The target was a protein N-acetyltransferase of the RimJ/RimL family from Halobacillus, and the sequence used may represent one domain of it. Enzymes of this kind transfer an acetyl group from acetyl-CoA to an amine.

Target sequence: MIRMAEVCDASDYRDLIENLEAESDFLLFGKGERKSTIEQVEGLIQKVEKEENSTIFLSELNGEVIGHVTVFGGGAPRILHTASVITGVLKEFHGQGSAKELFLRLFEWAEEKGVIRLELTVMVHNERAVHFYEGMGFEKEGVKRQSLIVSGRPVDEYVMAKILV

The site combined a greasy surface with polar and charged surroundings. Ile17, Leu20, Leu27, Leu28, Phe29, Phe72 and Ile86 supplied most of the hydrophobic area. Gln40 offered hydrogen bonds, Arg34 and Lys47 were basic, and Glu157 lay close to Lys144. All structures and binding outcomes described here were computed, not measured.

The binder was a 75-residue minibinder that met the target through its second and third helices.

Starting design: SEAERLFRRLMELAERADEALRRGDAMRFADTFNEFSAVFQRFKKEEPDEDSPSYKLAQEKWDFNNTFFFMIGFR

Backbone model:
């Protein structure tokens, strides 16, 4: 089930993010490195609730929050039609179509809100994610060379975007 | 005053957070912003007037950095 996050979901969202960071080799923060607080997550949810071009979708399975898409809309008049997209699904639940369901709901919402350009970055060696985004209609627009330092090593990222309409 | 001292600390932390972002130093940014958040809670107790220029600027810095705090974690 895909639903919008509410402030009361702050604890579940925080737990999800921590679990994603603990299990992934392809996120900027590793296990326990970010140390977000409930207040910080509540602030994020409140912010996206107030903005027409921002939101958080949660994937829920058997009462458990297992994935998300977090959307940060452009904050100035010339970029209000754009949004940056972040997603994650817990590894245990991969291969069940949850990420696809999240993105299909995202596309429906973006059309409703007049968001035309969805964009993201992804580590170039995260082949599974790159293939998923291409399958969802995202296209590579370029490479951010050495944009991250992960475990002491520089990492390149793809910039990818999907244009709706 | 204590409010003024905390506000100066918040502006120093905000500048350090900006520097960390410019360098791509996510760990330093996260640590700095968590310190900012803690100091901001103390500042709110000393400056109850949410309409003061100091409060508004501190809140603006917190909102901006809190958004970025979550954005950078999934790059």
């Amino acid at each position: 089930m895909i639903r919008m996050a509410e402030v009361c979901d702050a604890s579940d969202y925080r737990d999800l993010i921590e679990n994603l960071e603990a299990e992934s080799d392809f996120l900027l923060f590793g296990k326990g490195e970010r140390k977000s607080t409930i207040e910080q997550v509540e602030g994020l949810i409140q912010k996206v609730e107030k903005e027409e071009n921002s939101t958080i979708f949660l994937s829920e399975l058997n009462g458990e929050v297992i994935g998300h898409v977090t959307v940060f809309g452009g904050g100035a008049p010339r970029i209000l039609h754009t949004a940056s997209v972040i997603t994650g699904v817990l590894k245990e639940f991969h291969g069940q179509g949850s990420a696809k369901e999240l993105f299909l709901r995202l596309f429906e919402w973006a059309e409703e809100k007049g968001v035309i350009r969805l964009e993201l970055t992804v580590m170039v060696h995260n082949e599974r994610a790159v293939h998923f985004y291409e399958g969802m209609g995202f296209e590579k627009e370029g490479v951010k060379r050495q944009s991250l330092i992960v475990s002491g090593r520089p990492v390149d990222e793809y910039v990818m975007a999907k244009i709706l309409v | 005053s204590e409010a003024e001292r905390l506000f100066r600390r918040l502006m120093e932390l905000a500048e350090r957070a900006d520097e960390a972002l410019r360098r791509g130093d996510a760990m330093r940014f996260a640590d700095t912003f968590n310190e900012f958040s803690a100091v901001f809670q103390r500042f709110k107790k000393e400056e109850p007037d949410e309409d003061s220029p100091s409060y508004k600027l501190a809140q603006e810095k917190w909102d901006f950095n809190n958004t970025f705090f979550f954005m950078i974690g999934f790059r």

In the starting model, the binder's Phe74 sat among Ile17, Leu27, His68 and Ile86 of the target, while Phe70 covered Ser36, Gln40, Val41 and Leu44. Asn34 and Asn66 hydrogen-bonded around Gln40, and Arg75 formed a salt bridge with Glu157. This design was the first baseline.

The first step combined A30K, F33Y, F74E and R75Q. Ala30 had touched Phe29, Phe33 had rested on Gln40, Phe74 had filled the greasy pocket, and Arg75 had paired with Glu157. The modelled interaction got weaker, and the baseline stood. Lys30 gained a hydrogen bond to the backbone of Glu33, and Glu74 a salt bridge with Arg34, but Glu74 also lay near Glu21 and Gln75 no longer reached Glu157. A likely reason was the acidic group placed in a hydrophobic pocket.

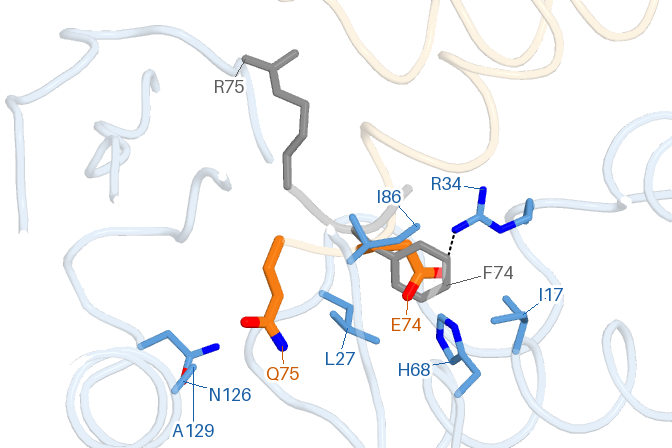
F74E and R75Q near Ile17, Leu27, Arg34 and Ile86, with the old side chains in gray, the new ones in orange and the target's residues in blue. These views use one predicted model apiece and draw its polar contacts as dashes; only those that persist from model to model count as bonds in the text.

The second step made A30G, F69E and G73V. Ala30 had packed against Phe29; Phe69 had covered Arg34, Ser36 and Gln40, its backbone hydrogen-bonded to Arg34; and Gly73 had made only slight contacts around Leu28. The predicted interaction became much weaker, and nothing was carried forward. The complex was not placed with confidence, so its new contacts could not be read. Replacing a large aromatic ring with a charged side chain probably contributed.

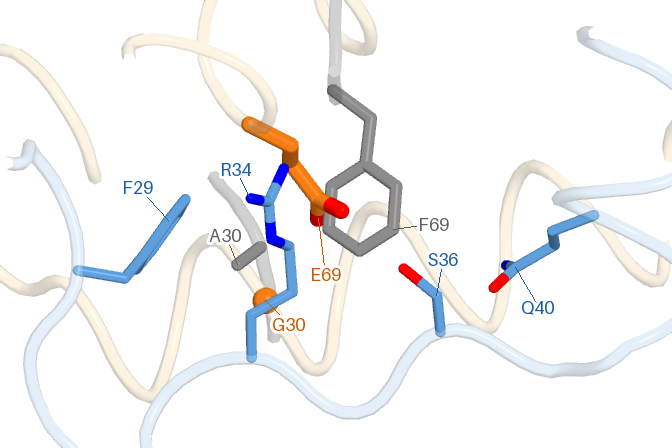
F69E and A30G near Phe29, Arg34, Ser36 and Gln40 of the target.

In the third step, M27Q, F33H and Q41M were introduced on helix 2. Met27 had packed on Phe29 and Glu33, Phe33 on Gln40, while Gln41 had held no steady contact. The modelled interaction got much stronger, and all three substitutions entered the baseline. Gln27 now hydrogen-bonded to the backbone of Glu33, Met41 packed on Glu39, and His33 touched Gln40 only lightly. The backbone of Gly73 also paired with that of Leu28. The polar Gln27 may have suited its surroundings better than methionine, though the three effects were not separated.

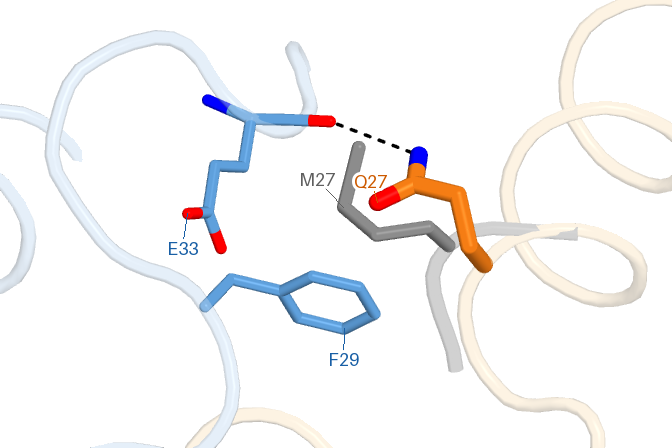
M27Q beside Phe29 and Glu33 of the target.

The fourth step brought together S37T, W62F, F68L and I72M. Ser37 had hydrogen-bonded to Gln40, Trp62 had lain over Glu39, Gln40 and Gly43, Phe68 had touched nothing steadily, and Ile72 had packed on Leu28 and Phe29. The predicted interaction got stronger, so the four joined the baseline. Thr37 and Met72 kept their predecessors' contacts, Leu68 still made none, and Phe62 retained only Gln40. These contacts did not explain the gain.

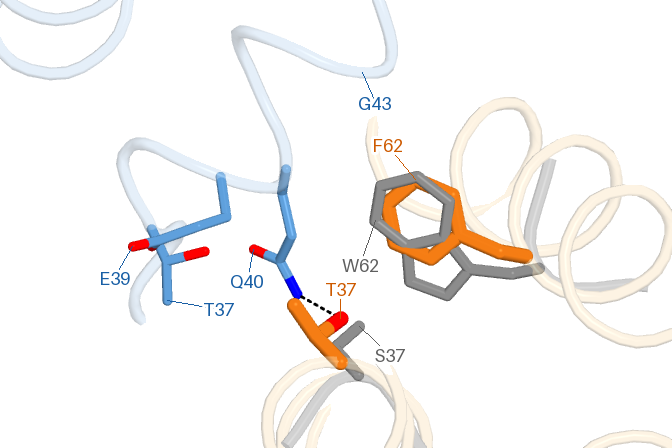
W62F and S37T near Glu39, Gln40 and Gly43 of the target.

Next came M41R, F62W, F69L and F74Y. Met41 had packed on Glu39 and Phe62 on Gln40; Phe69 had covered Arg34, Ser36 and Gln40; Phe74 had been enclosed by Ile17, Leu20, Leu27 and Ile86. The modelled interaction weakened greatly, and the baseline was kept. Arg41 formed a salt bridge with Glu39 and Trp62 regained Gly43, but Leu69 lost its packing on Ser36 and Gln40, and Tyr74 lost Leu20 and Leu27. The smaller, non-aromatic Leu69 probably covered this surface less well.

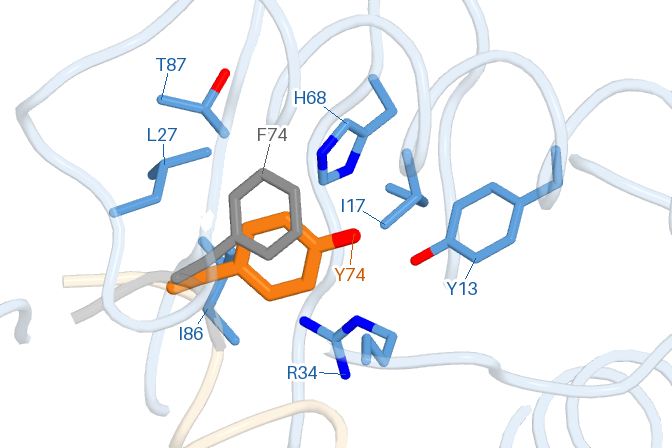
F74Y near Ile17, Leu27, His68 and Ile86 of the target.

The sixth step tested A26G, D63S, F74T and R75N. Ala26 had brushed Leu28 and Phe29, Asp63 had lain against Lys47, Phe74 had occupied its pocket, and Arg75 had bridged to Glu157. A large loss in predicted strength followed, and the baseline was unchanged. Thr74 and Asn75 formed several new hydrogen bonds around Thr121, yet Thr74 gave up Ile17, Leu20 and Ile86. The new polar contacts probably did not repay the lost hydrophobic burial.

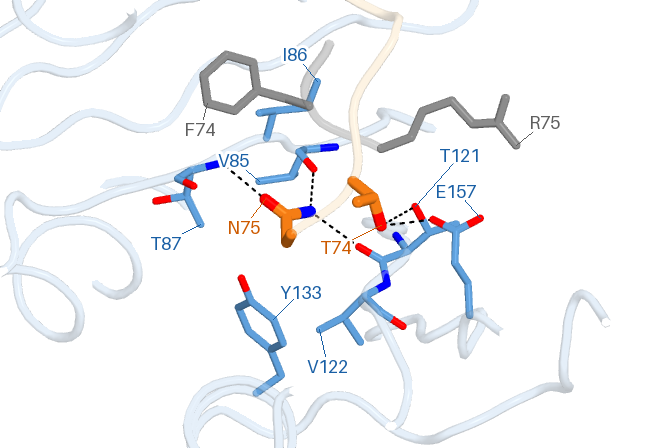
F74T and R75N near Val85, Ile86, Thr121 and Glu157, with the old binder laid onto the new pose.

A26S, H33T and M71V made up the following step. Ala26 had touched Leu28 and Phe29 lightly, His33 had packed on Gln40, and Met71 had reached Phe72 and Ser84. The modelled interaction became much weaker, and the substitutions were dropped. Ser26 and Thr33 made only faint contacts, while Val71 exchanged Ser84 for Ile86. Elsewhere, Gln27 lost its hydrogen bond to Glu33. Smaller side chains at 33 and 71 may have filled the interface less completely.

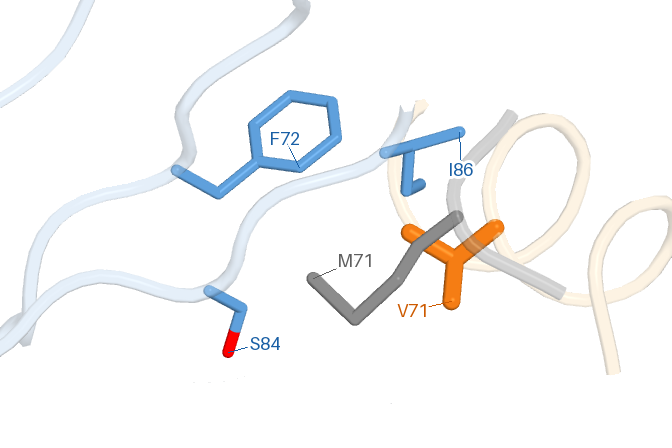
M71V near Phe72, Ser84 and Ile86 of the target.

The eighth step consisted of Q27L, T67R, M72F and R75H. Gln27 had hydrogen-bonded to the backbone of Glu33, Thr67 had packed on Phe72, Met72 on Leu28 and Phe29, and Arg75 had held Glu157. The predicted interaction got weaker, leaving the baseline in place. Leu27 packed on Phe29 and Glu33 without the hydrogen bond, Phe72 lost Phe29 of the target, and Arg67 bonded to the backbone of Phe72 and Gly73. His75 still hydrogen-bonded to Glu157, but the salt bridge was gone, which may have cost some of the predicted strength.

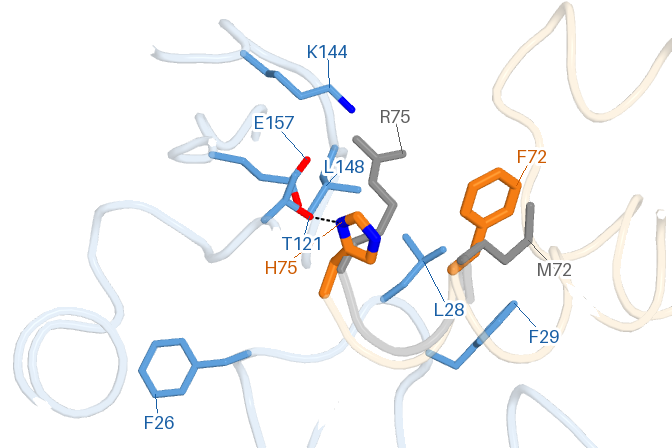
R75H and M72F near Leu28, Phe29, Thr121 and Glu157 of the target.

N66Y, F69Y, G73E and F74H were then made together on helix 3. Asn66 had hydrogen-bonded to the backbone of Gln40, Phe69 had spanned Arg34 to Gln40, Gly73 had paired through its backbone with Leu28, and Phe74 had filled the hydrophobic pocket. The modelled interaction got far weaker, and the baseline remained. The model gave no reliable placement, so the new contacts were unknown. Adding polar groups at three hydrophobic or tightly packed positions was a plausible cause.

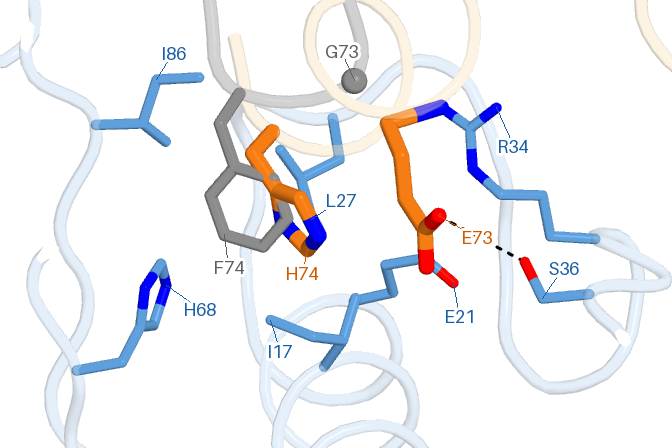
F74H and G73E near Ile17, Glu21, Leu27 and Ile86 of the target.

The tenth step paired N34H and F69W with R75K. Asn34 had hydrogen-bonded to Gln40 and to the backbone of Lys35, Phe69 had covered Arg34, Ser36 and Gln40, and Arg75 had bridged to Glu157. The result was a weaker predicted interaction, and the baseline did not change. His34 still bonded to Gln40, and Trp69 kept every contact of the phenylalanine. Lys75, however, lay near Lys144 and packed on Leu148 without reaching Glu157. Losing that salt bridge probably mattered, since a positive charge had been retained.

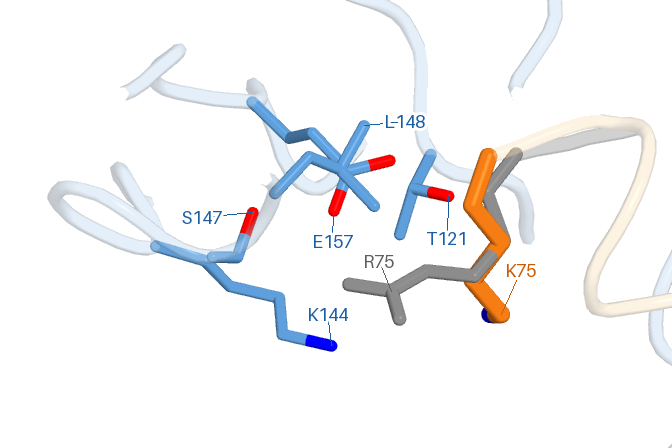
R75K near Lys144, Leu148 and Glu157 of the target.

A26L, F62E, F69W and M71L were examined next. Ala26 had made faint contacts with Leu28 and Phe29, Phe62 had packed on Gln40, Phe69 had spanned Arg34, Ser36 and Gln40, and Met71 had touched Phe72 and Ser84. Predicted strength fell sharply, and the baseline was retained. Leu26 found no steady partner, Glu62 barely met Gln40, and Trp69 shifted to Phe29 and Arg34. Leu71 reached Phe72 and Ile86. Phe70 also lost Ser36 and Gln40, so reduced packing around Gln40 may have been responsible.

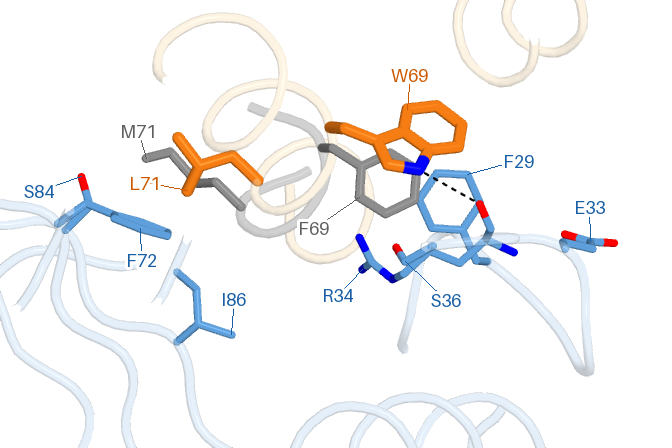
F69W and M71L near Phe29, Arg34, Phe72 and Ile86 of the target.

The twelfth step introduced F62V, F70E and R75P. Phe62 had packed on Gln40, Phe70 had spread across Tyr13, Ser36, Gln40, Val41 and Leu44, and Arg75 had paired with Glu157. The modelled interaction was much weaker, and none of the three was kept. No dependable arrangement emerged from which to read new contacts. A charged Glu70 in place of a broad aromatic contact was probably unfavourable.

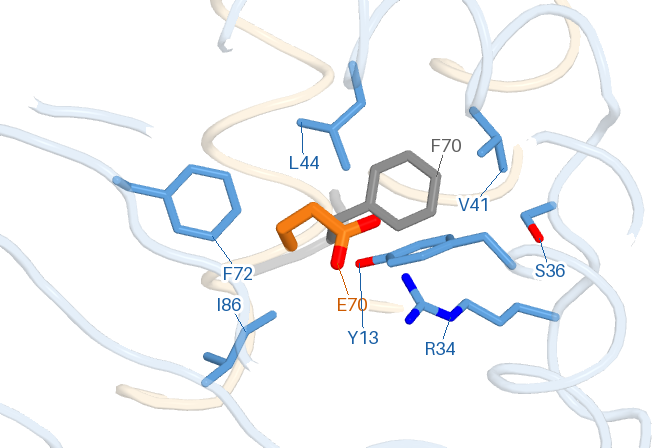
F70E near Tyr13, Ser36, Val41 and Leu44, with the variant laid onto the earlier design's pose.

Another step changed F70S, M71Q and R75N. Phe70 had covered Tyr13 through Leu44, Met71 had packed on Phe72 and Ser84, and Arg75 had bridged to Glu157. The predicted interaction weakened by a large margin, and the baseline held. Ser70 touched only Leu44 and Phe72, and Gln71 only Phe72. Asn75 kept a hydrogen bond to Glu157 but could not supply the opposite charge. The much smaller side chain at 70 probably left hydrophobic surface uncovered.

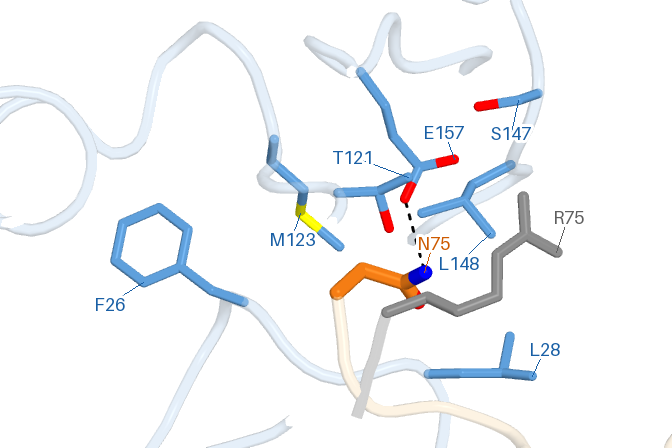
R75N near Thr121, Met123, Leu148 and Glu157 of the target.

The fourteenth step comprised A30W, G73M and R75L. Ala30 had packed on Phe29 and Arg34, Gly73 had made its backbone pairing with Leu28, and Arg75 had held Glu157. The modelled interaction got much weaker, and the baseline was not replaced. Trp30 touched the same two residues as alanine, Met73 packed on Ile17 without the backbone pairing, and Leu75 met Leu148 alone. The uncharged Leu75 could not pair with Glu157, a likely part of the loss.

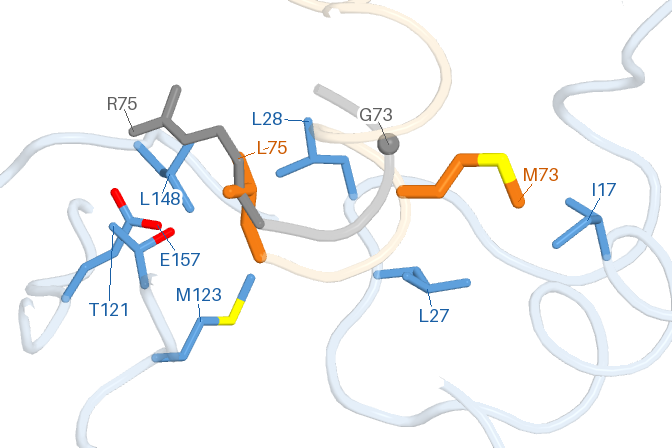
R75L and G73M near Ile17, Leu28, Leu148 and Glu157 of the target.

T37E, F70M, F74W and R75L followed. Thr37 had hydrogen-bonded to Gln40, Phe70 had covered the Tyr13 to Leu44 surface, Phe74 had filled the pocket of Ile17, Leu20, Leu27 and Ile86, and Arg75 had bridged to Glu157. The predicted interaction declined greatly, and the baseline persisted. The binder could not be placed confidently, so no contacts could be assigned. Removing the positive charge at 75 may have contributed.

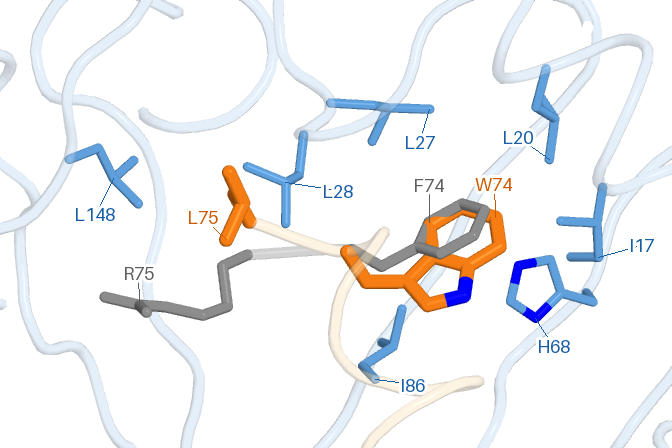
F74W and R75L near Ile17, Leu20, Leu27 and Leu148 of the target.

In the sixteenth step, N66S, F69Y and R75L were combined. Asn66 had hydrogen-bonded to the backbone of Gln40, Phe69 had covered Arg34, Ser36 and Gln40, and Arg75 had paired with Glu157. The modelled interaction became far weaker, and the baseline stayed. Ser66 packed on Gln40 without the hydrogen bond, while Tyr69 gained one to the backbone of Lys35. Leu75 made only faint contacts with Leu28 and Leu148. The missing salt bridge was again a probable contributor.

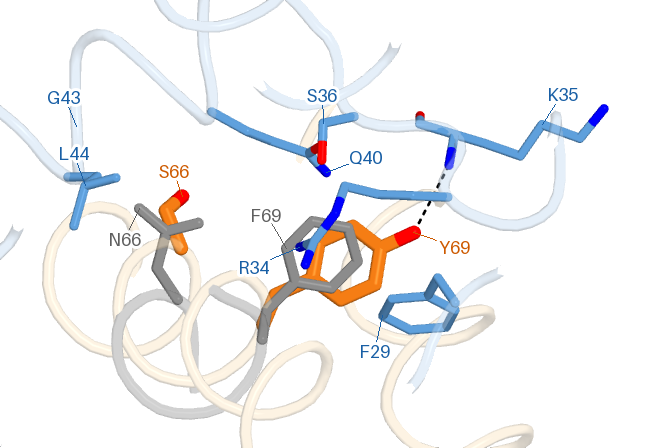
F69Y and N66S near Arg34, Lys35, Ser36 and Gln40 of the target.

The seventeenth step joined N34S, F70L and F74Y. Asn34 had bonded to Gln40 and the backbone of Lys35, Phe70 had covered Tyr13, Ser36, Gln40, Val41 and Leu44, and Phe74 had filled its pocket. Predicted strength dropped heavily, and the baseline was preserved. Ser34 lost both hydrogen bonds, Leu70 lost Tyr13 and Ser36, and Tyr74 lost Leu27. The shorter Ser34 and smaller Leu70 probably replaced those contacts poorly.

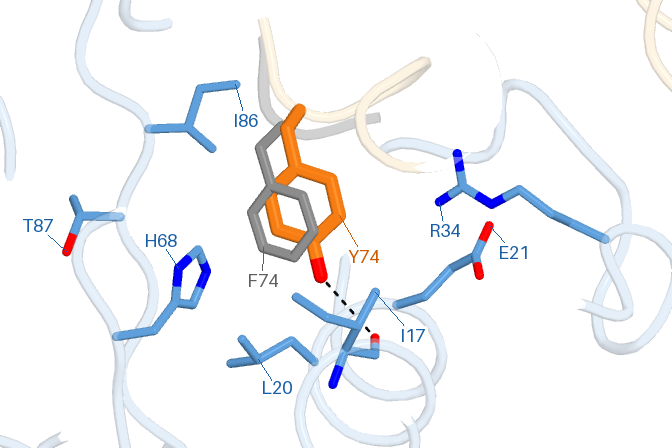
F74Y near Ile17, Leu20, Glu21 and Ile86 of the target.

The eighteenth step tried A26R, N34S, F62H and M72E. Ala26 had grazed Leu28 and Phe29, Asn34 had made its two hydrogen bonds, Phe62 had packed on Gln40, and Met72 on Leu28 and Phe29. The modelled interaction got much weaker, and the baseline again stood. Arg26 barely met Phe29, Ser34 barely met Gln40, and neither His62 nor Glu72 held a steady contact. A charged side chain facing Leu28 and Phe29 was probably a poor match.

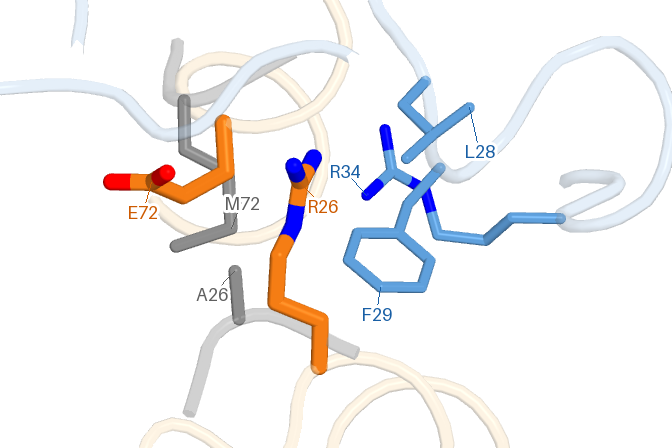
A26R and M72E near Leu28, Phe29 and Arg34 of the target.

The best design was therefore the baseline established at the fourth step, carrying M27Q, F33H, S37T, Q41M, W62F, F68L and I72M. Its predicted interaction was much stronger than that of the starting design, and its interface was modelled with confidence.

Final design: SEAERLFRRLMELAERADEALRRGDAQRFADTHNEFTAVFMRFKKEEPDEDSPSYKLAQEKFDFNNTLFFMMGFR

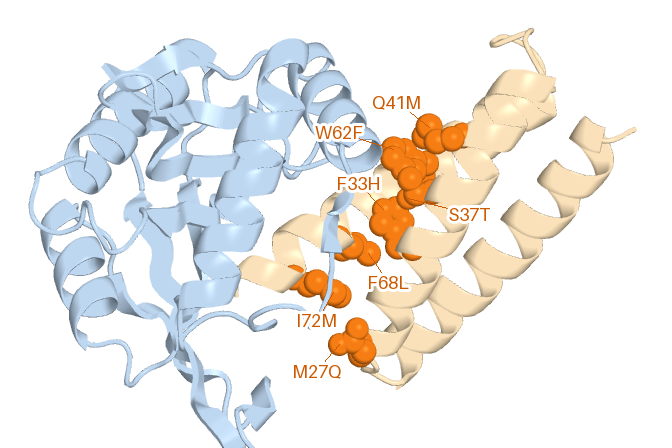
The whole final complex, with the target in pale blue, the binder in pale orange and the side chains that differ from the start as orange spheres.

Taken together, the predictions favored a binder whose third helix presented phenylalanine at 69, 70 and 74. Phe74 belonged in the pocket of Ile17, Leu20, Leu27 and Ile86, where acidic, polar and other aromatic replacements all accompanied losses. Phe70 suited the surface from Tyr13 to Leu44, and Phe69 the stretch from Arg34 to Gln40. Tryptophan at 69 kept the same contacts in one model, yet neither design containing it improved.

Around this core, the target appeared to want well-matched polar groups. Asparagine at 34 and 66 served Gln40 and the nearby backbone, and Gln27 reached the backbone of Glu33. Arg75 was favored opposite Glu157: lysine, histidine, glutamine, asparagine, leucine and proline all appeared in weaker designs. Met72 suited Leu28 and Phe29, while Gly73 was best left small, its backbone free to pair with Leu28.

The predictions advised against acidic groups on the hydrophobic surface, shortened side chains at 34 and 70, and loss of the charge at 75. Every step changed several residues at once, so these are patterns across combinations, not measured contributions of single positions. The benefits of His33, Thr37, Met41, Phe62 and Leu68 are the least certain, because they arrived in groups and their contacts explained little.